# Side-chain replacements in an antibody Fv against HypC

Target, hydrogenase assembly protein HypC: MCLGIPVKVVEIKGKQGIGDIGGVRREVDLRFLEDVKVGDYVILHAGFAIQKLNEEEAKETLSFLEKMNM

Starting Fv, with heavy and light chains each numbered sequentially: VH: QVQLVQSGAEVKKPGASVKVSCKASGYTFTDHIINWMRQAPGQGLEWMGWIFPLLGVPTYADKFQGRVTFTLDTSISTAYMELSRLRSDDTAVYYCARENNFDYAFDYWGQGTLVTVSS VL: DVVMTQSPLSLPVTLGQPASISCRSSQSLLNIDGNYDLHWYLQKPGQSPQLLIYLASNRASGVPDRFSGSGSGTDFTLKISRVEAEDVGVYYCMQNLWKLATFGQGTKLEIK

Backbone model:
């Protein structure tokens, strides 16, 4: 189980990216992940993307957060 | 005032390991990425990798992958770089540097640690 | 990988004359904020490197205004309007946009 908020990567420029969760855009630092592509889901912690999720993992994490009234 | 103080010079034989320390003061240690560089005698600067003390997550330059390890002791605001299976061409001054959160430049550097590898 | 190329590698200068150092990257250094992740360092003889210029054109604290940085995209320049004896050392450009940091080869500035 991932502990954190999954965001969808919508823009990448070097170590920086833009993530989207629910229409809200946030700047993310991607430097610690390999092979991130636009459309991938990542877990954020302290402004850094720390884990890449596959689509199933992202769906599962988002569903869990919805049940916790998030 | 921000300061990075490194451990003293080391002399090692080929095949040994070395561990260089970098003690930070004057700022919140976990807020800034630490970068490691080296500089062989008469040569330019070479980046070895970075580590984020808040998360404990390192990245290593490809050249050093498998031989270098970055670790931390956050209780004493100290970063470590360990290089294993030393060769004579690992003779260099090793530097740590703090990365600024806003502009990403290396704004403060340690004084350097000379590591000499000789038979 | 991102390659950083400095020229010249050796720069003898007469005191009081201008100096110019070129740094070229193999990839654009334009970041997501519209700045360039290109930084300049000076390593004086026997010392650790010190930051001179960050984000291509901003002087670090305490750096005299005779130092200036400019450029965009892949081409960057460090200029010293009037070289002083204390400016002797090796100048490095560095990029850290592309998930690694890369230094140029260094430019050794000497007084002739």
């Amino acid at each position: 189980m991932c502990l954190g908020i999954p965001v969808k990567v919508v823009e990448i420029k070097g170590k920086q990216g833009i993530g989207d969760i629910g229409g809200v855009r946030r700047e993310v630092d991607l430097r610690f992940l390999e092979d991130v592509k636009v459309g991938d889901y990542v877990i954020l912690h302290a402004g850094f993307a720390i884990q890449k999720l596959n689509e199933e993992e992202a769906k599962e994490t988002l569903s869990f957060l919805e049940k916790m009234n998030m | 005032q921000v300061q990075l103080v490194q451990s003293g010079a080391e002399v090692k034989k080929p095949g040994a390991s070395v561990k260089v320390s970098c003690k930070a003061s004057g700022y919140t240690f976990t807020d800034h990425i630490i970068n490691w560089m080296r500089q062989a005698p008469g040569q330019g600067l070479e980046w070895m990798g970075w580590i984020f003390p808040l998360l404990g997550v390192p990245t290593y330059a490809d050249k050093f992958q498998g031989r270098v390890t970055f670790t931390l002791d956050t209780s004493i605001s100290t970063a470590y770089m360990e290089l294993s299976r030393l060769r004579s061409d690992d003779t260099a001054v090793y530097y740590c540097a703090r990365e600024n959160n806003f502009d990403y430049a290396f704004d403060y550097w340690g004084q350097g640690t000379l590591v000499t590898v000789s038979s | 990988d991102v390659v950083m190329t400095q020229s010249p590698l050796s720069l003898p200068v007469t005191l009081g004359q201008p100096a110019s150092i070129s740094c070229r990257s193999s990839q654009s250094l334009l970041n997501i904020d519209g700045n360039y992740d290109l930084h300049w360092y000076l390593q004086k003889p026997g010392q650790s490197p010190q930051l001179l210029i960050y984000l291509a054109s901003n002087r670090a604290s305490g750096v005299p205004d005779r130092f200036s940085g400019s450029g965009s995209g892949t081409d960057f320049t460090l200029k010293i309007s009037r070289v002083e004896a204390e400016d002797v050392g090796v100048y490095y450009c560095m990029q850290n946009l592309w998930k690694l940091a890369t230094f140029g080869q260094g430019t050794k500035l000497e007084i002739k």

All structures and effects on binding described here were computed predictions, not measurements.

## Heavy Ile33Val + heavy Leu54Phe

There was reason to expect stronger binding from heavy Ile33Val + Leu54Phe, and this variant became the working design. In CDR-H1, the smaller valine kept target Phe32 and Phe48 but let go of Arg31. In CDR-H2, leucine had only grazed target Ala46, whereas phenylalanine lay against His45 and Ile50. The ring plausibly covered this patch better, although neither replacement was tested alone.

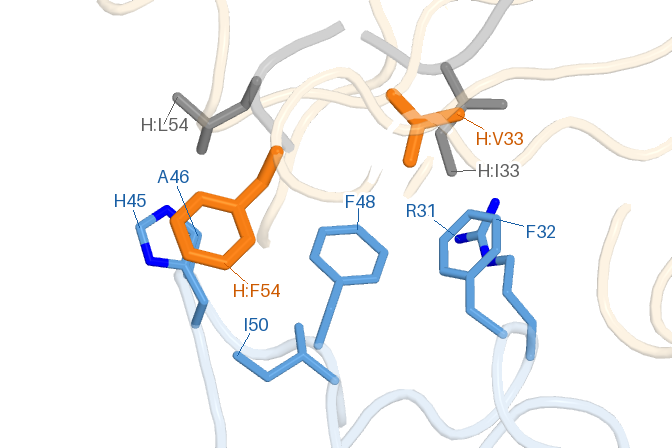
Heavy Ile33Val + Leu54Phe (old side chains gray, new orange) beside target Phe32, His45, Phe48 and Ile50 (blue). These views use one predicted model apiece and draw its polar contacts as dashes; the text follows the consensus of the predictions, so the two can differ.

## Heavy Leu55Tyr + light Asn96Glu

With heavy Leu55Tyr + light Asn96Glu, the Fv was predicted to bind much less strongly. Tyrosine kept target Ile50 and reached Phe32, but heavy Val33 and Val57 lost that ring. In CDR-L3, position 96 lost its backbone hydrogen bond to target Lys15, and the glutamate found no lasting partner.

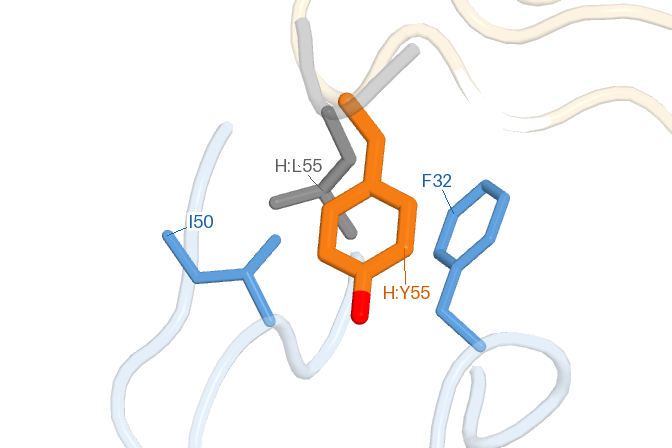
Heavy Leu55Tyr beside target Phe32 and Ile50.

## Heavy Val33Tyr + light Ile32Asp + light Asp37Tyr

These replacements greatly weakened predicted binding. The variant could not be placed reliably, leaving only the old contacts as clues. Light Ile32 had covered target Glu11 to Lys13 and Gln16 to Ile18, and light Asp37 had formed a salt bridge with target Lys15. Losing these may have hurt, as may crowding target Phe32 and Phe48 with heavy Tyr33.

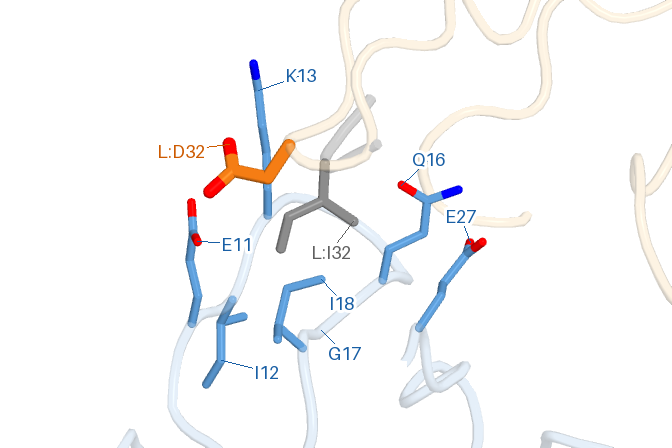
Light Ile32Asp, laid onto the earlier pose, near target Glu11, Gln16 and Ile18.

## Heavy Asn101Thr + light Asp33Asn

Introduced together, heavy Asn101Thr + light Asp33Asn were roughly neutral for modelled binding and were not kept. Light Asp33 had faced the like charge of target Glu27, and asparagine offered a hydrogen bond instead. Heavy position 101 still only brushed target Phe48 and no longer reached Ala46.

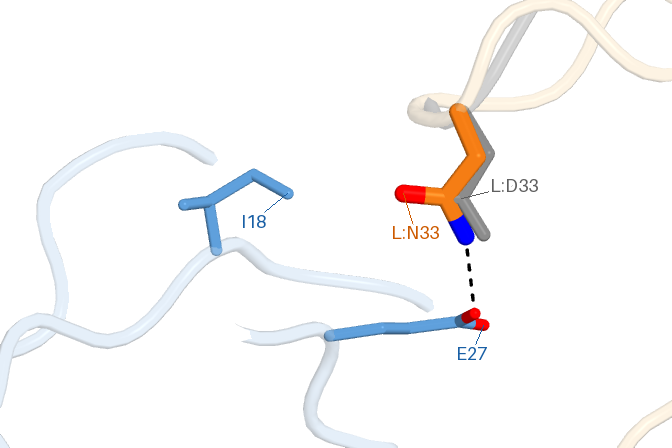
Light Asp33Asn beside target Ile18 and Glu27.

## Heavy Phe54Leu + light Asp37Ser

Much weaker binding was expected from heavy Phe54Leu + light Asp37Ser, and no trustworthy pose emerged. The pair removed both the ring resting on target His45 and Ile50 and the charge paired with target Lys15. Either loss could have mattered.

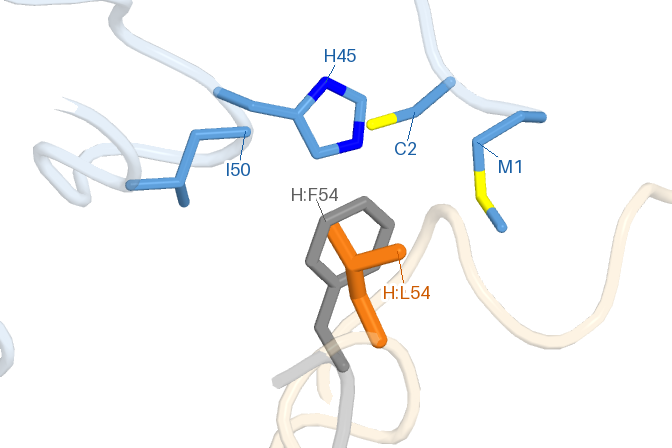
Heavy Phe54Leu with target Met1, Cys2, His45 and Ile50.

## Heavy Phe54Arg + heavy Tyr104Phe + light Leu30Val

Edited this way, the Fv was predicted to bind far more weakly, and its placement was uncertain. Arginine put a charge where a ring had met target Ile50. Phenylalanine lacked the hydroxyl of heavy Tyr104, which had hydrogen-bonded to target Glu27. Valine may have disturbed the backbone bond from light Leu30 to target Lys13.

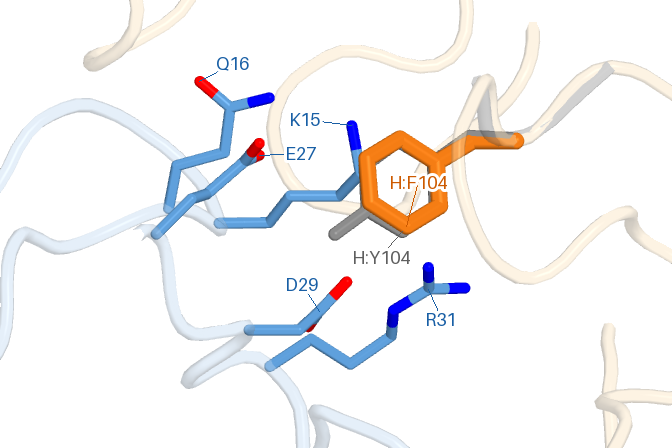
Heavy Tyr104Phe, laid onto the earlier pose, near target Lys15 and Glu27.

## Light Ile32Tyr + light Asp33Arg + light Leu97Glu

This trio weakened computed binding. Tyrosine added hydrogen bonds to the backbone of target Ile12 and Lys13, arginine removed the repulsion with target Glu27, and glutamate gained a salt bridge to target Lys15. These attractive contacts did not explain the decline, though heavy Val57 lost target Phe32 and light Asn31 lost target Gln16.

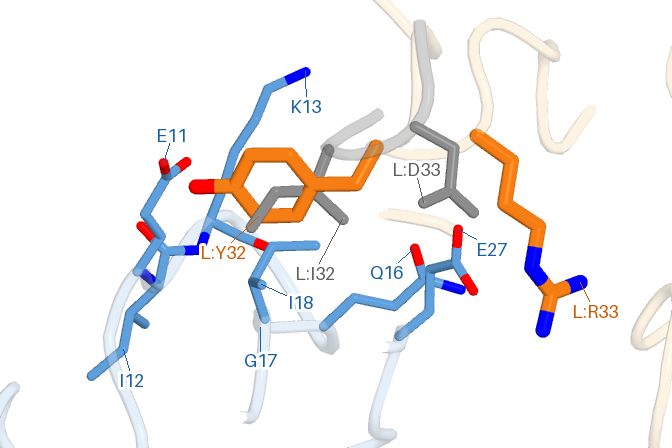
Light Ile32Tyr + Asp33Arg near target Ile12, Lys13, Ile18 and Glu27.

## Light Asn31Met + light Asp33Asn

Light Asn31Met + Asp33Asn was a predicted improvement and entered the working design. Methionine kept the contact with target Gln16, while asparagine again turned repulsion from target Glu27 into a hydrogen bond. Heavy Asn101 also gained a bond to the backbone of target Ala46. Since the earlier pair containing Asp33Asn was neutral, methionine or the retained heavy Asn101 may have made the difference.

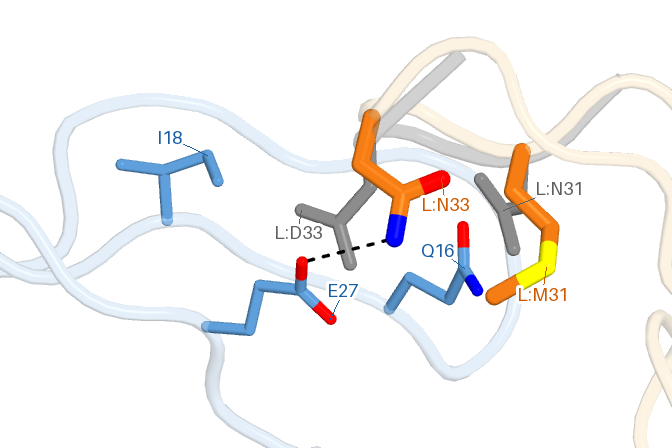
Light Asn31Met + Asp33Asn beside target Gln16, Ile18 and Glu27.

## Heavy Val33Ala + heavy Trp50Tyr + heavy Tyr104Asn

There was reason to expect far weaker binding from these replacements. Tyrosine preserved tryptophan's contacts with target Arg31 and Phe32, but alanine lost target Phe32 and Phe48, and asparagine lost target Lys15. Shrinking three side chains together probably left the interface underfilled.

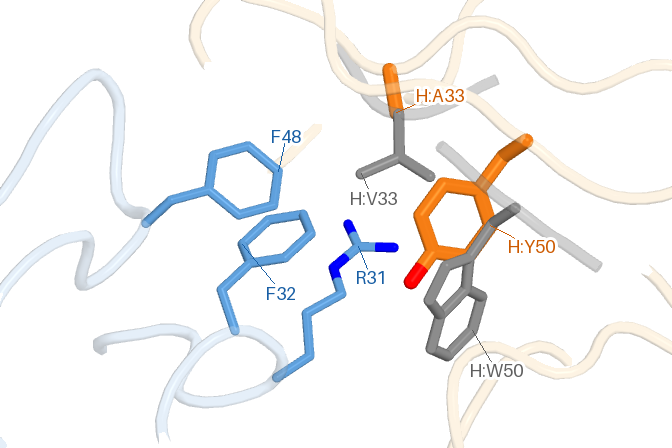
Heavy Val33Ala + Trp50Tyr beside target Arg31, Phe32 and Phe48.

## Heavy Val57Lys + light Asn35Asp

With heavy Val57Lys + light Asn35Asp, the Fv was modelled to bind about as strongly, so the working design stood. Valine had scarcely reached target Phe32, whereas lysine lay against it and hydrogen-bonded to its backbone. Light position 35 made no persistent contact in either form.

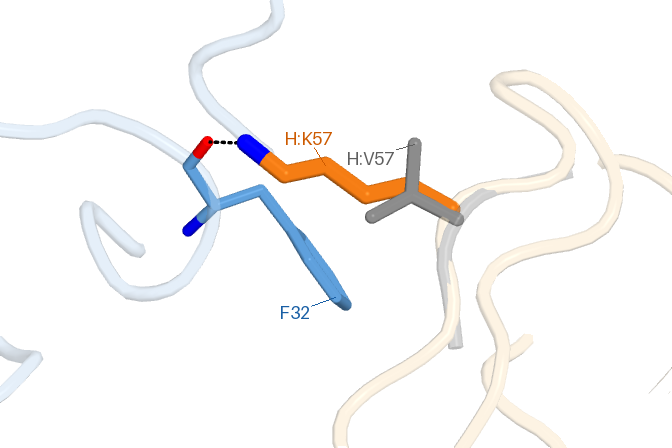
Heavy Val57Lys beside target Phe32.

## Heavy Phe52Pro + heavy Leu55Phe + light Ile32Thr

This combination sharply reduced predicted binding. Proline kept target Phe32 but lost Phe48, while heavy Phe55 lost target Phe32 and only skimmed Ile50. Threonine added a hydrogen bond to target Gln16 but covered less of the surrounding strands. Packing thus appeared to suffer on both chains.

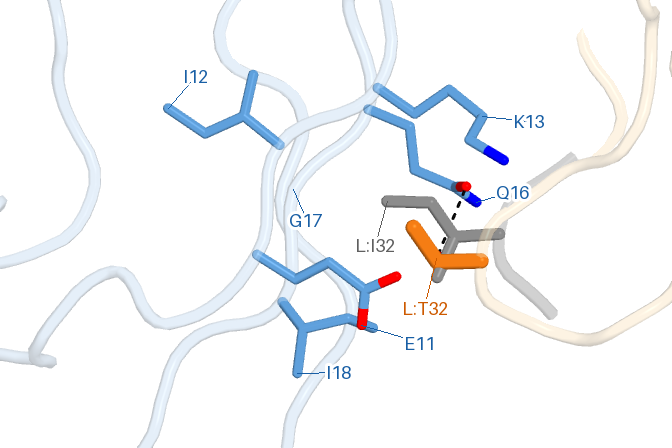
Light Ile32Thr near target Glu11, Gln16 and Ile18.

## Heavy Asp31His + heavy Leu55Val

Heavy Asp31His + Leu55Val was a setback for computed binding. Histidine touched target His45 and Ala46 but lacked aspartate's hydrogen bond to His45. The shorter valine held target Ile50 and lost Phe32. Both losses may have contributed.

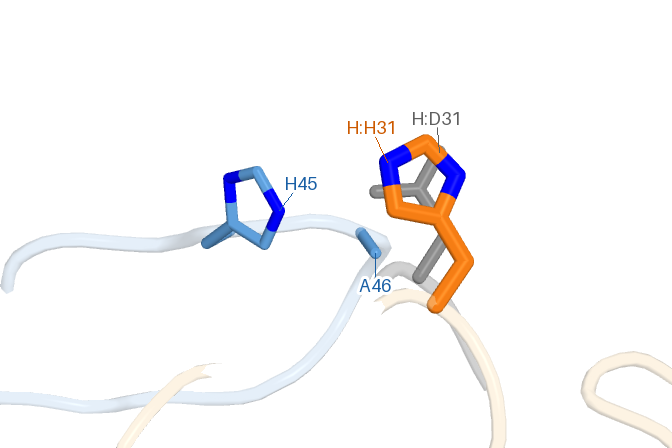
Heavy Asp31His beside target His45 and Ala46.

## Heavy Phe52Trp + heavy Glu99Asp + light Ile32His

Far weaker binding was expected of this variant, which had no dependable pose. Tryptophan may have crowded target Phe32 and Phe48, and the shorter aspartate may have strained the salt bridge to target Arg31. Histidine was perhaps too polar to replace isoleucine against target Ile18.

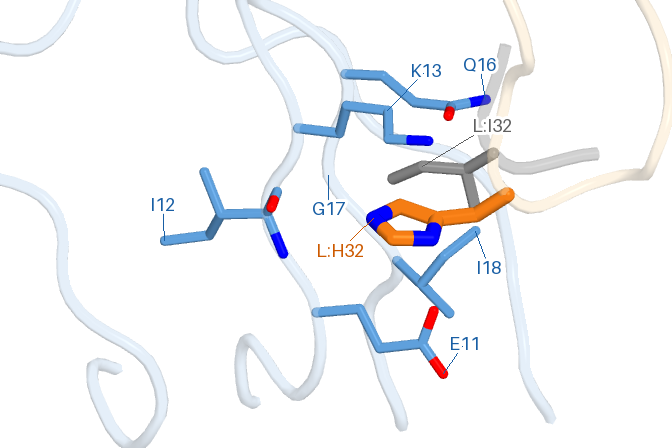
Light Ile32His with target Glu11, Lys13, Gln16 and Ile18.

## Heavy Val57Lys + heavy Asn100Glu + light Trp98Thr

So edited, the Fv was predicted to bind more strongly and became the working design. Lysine again bonded to the backbone of target Phe32, while heavy position 100 remained without a stable contact. Light position 98 traded tryptophan's packing against target Lys13 and Gly14 for a backbone hydrogen bond to Lys15. The earlier neutral pair containing Val57Lys hinted that its new companions mattered, without isolating either.

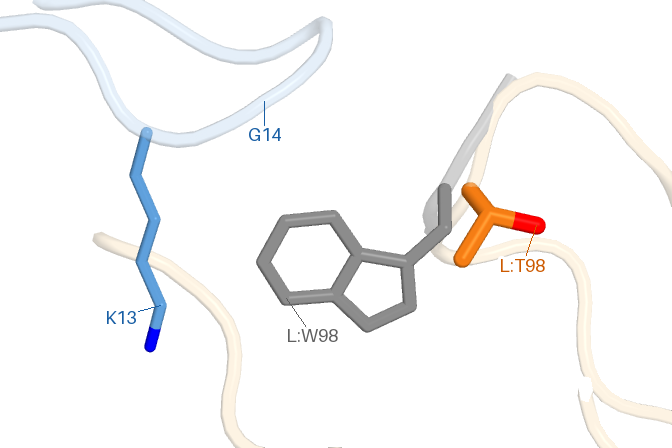
Light Trp98Thr beside target Lys13 and Gly14.

## Heavy Asn101Thr + heavy Phe102Gly

Heavy Asn101Thr + Phe102Gly left modelled binding about the same and was not adopted. Threonine lost the hydrogen bond to the backbone of target Ala46, and glycine gave up packing against target Glu27, Val28 and Gly47. These CDR-H3 contacts were apparently dispensable here.

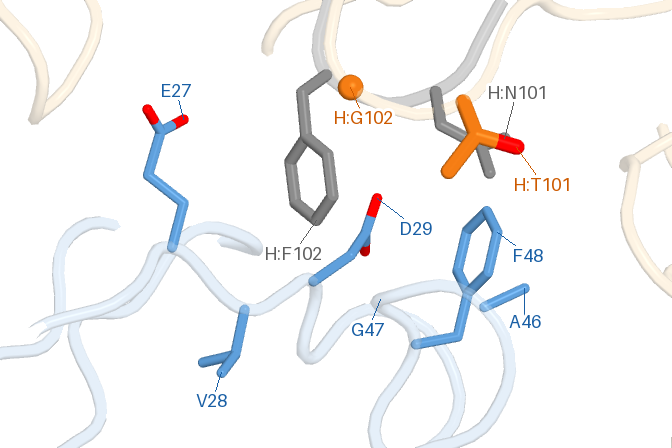
Heavy Asn101Thr + Phe102Gly near target Glu27, Val28, Ala46 and Gly47.

## Heavy Phe54Leu + light Met31Asn

Restoring two starting residues, heavy Phe54Leu + light Met31Asn was a predicted setback. Leucine still met target His45 and Ile50, and asparagine still met target Gln16. The smaller side chains may have fitted less fully, and heavy Thr30 lost its backbone bond to target His45, but the cause remained unclear.

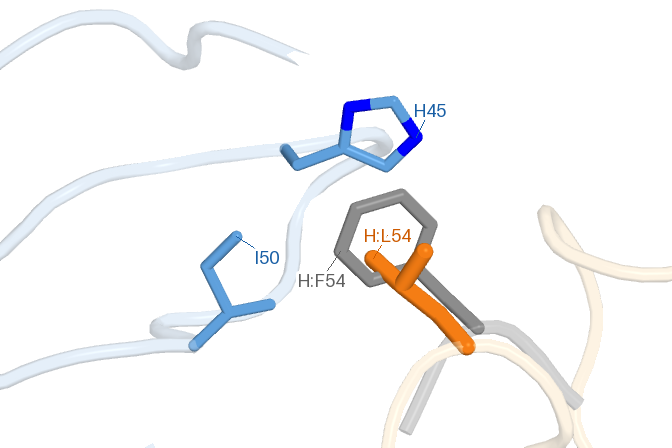
Heavy Phe54Leu beside target His45 and Ile50.

## Heavy Lys57Ile + heavy Tyr104Asp

Binding was expected to be about unchanged by heavy Lys57Ile + Tyr104Asp, and the working design stayed. Isoleucine touched target Phe32 without the backbone bond. Aspartate exchanged packing against target Lys15 and Gln16 for salt bridges to Lys15 and Arg31. Repulsion from target Asp29 and lost light-chain hydrogen bonds to Lys15 may have offset that gain.

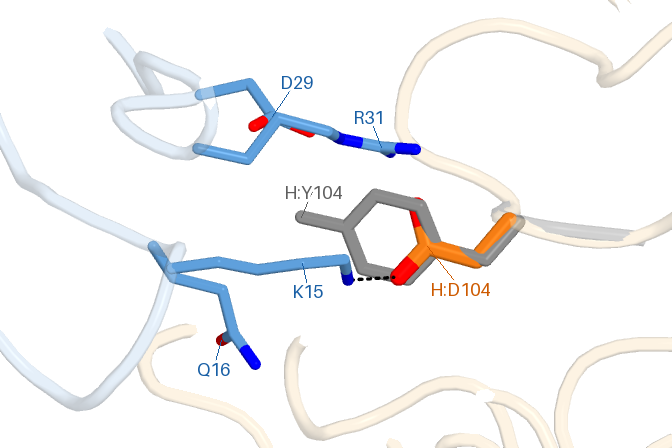
Heavy Tyr104Asp among target Lys15, Gln16, Asp29 and Arg31.

## Heavy Phe52Tyr + light Leu97Lys

With heavy Phe52Tyr + light Leu97Lys, the Fv was predicted to bind less strongly. Tyrosine kept target Phe32 and Phe48 and bonded to the His45 backbone. Light position 97, previously a marginal contact, gained a backbone bond to target Lys15. However, heavy Thr30 and light Asn96 lost bonds to those same partners, and a positive charge near Lys15 may have been unfavorable.

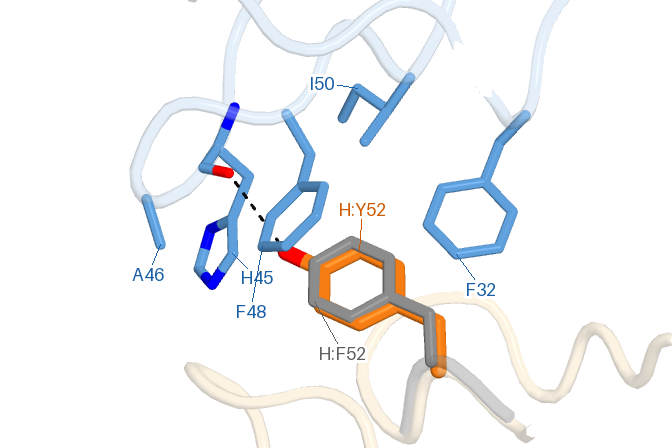
Heavy Phe52Tyr beside target Phe32, His45 and Phe48.

## The resulting design

The best design carried heavy Ile33Val + Leu54Phe + Val57Lys + Asn100Glu and light Asn31Met + Asp33Asn + Trp98Thr. Its predicted binding was far better than that of the starting Fv.

Final sequence: VH: QVQLVQSGAEVKKPGASVKVSCKASGYTFTDHVINWMRQAPGQGLEWMGWIFPFLGKPTYADKFQGRVTFTLDTSISTAYMELSRLRSDDTAVYYCAREENFDYAFDYWGQGTLVTVSS VL: DVVMTQSPLSLPVTLGQPASISCRSSQSLLMINGNYDLHWYLQKPGQSPQLLIYLASNRASGVPDRFSGSGSGTDFTLKISRVEAEDVGVYYCMQNLTKLATFGQGTKLEIK

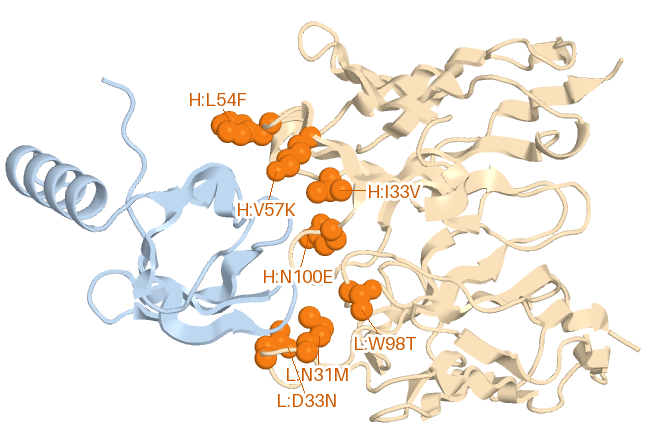
The final complex, with the target pale blue, the binder pale orange and replaced side chains as orange spheres.

## What HypC wants from a binder

The predictions favored close nonpolar packing over target Phe32, Phe48 and Ile50, supplied by aromatic rings at heavy 50, 52 and 54, valine at heavy 33 and leucine at heavy 55. Polar partners bordered this patch: heavy Asp31 for target His45, heavy Glu99 for target Arg31, and the apparently replaceable heavy Lys57 for the target Phe32 backbone.

On the light chain, they favored methionine at 31 and isoleucine at 32 against the target strand around Gln16, a neutral hydrogen-bonding residue at 33 facing target Glu27, and CDR-L3 hydrogen bonds to target Lys15.

Because replacements came in groups, the warnings are tentative. Variants that altered heavy Phe52, Phe54 or Leu55, or light Ile32 or Asp37, all fared worse in the predictions, whereas heavy 57, 101 and 102 tolerated change. Extra hydrogen bonds or salt bridges were no guarantee of improvement, especially when existing contacts were lost.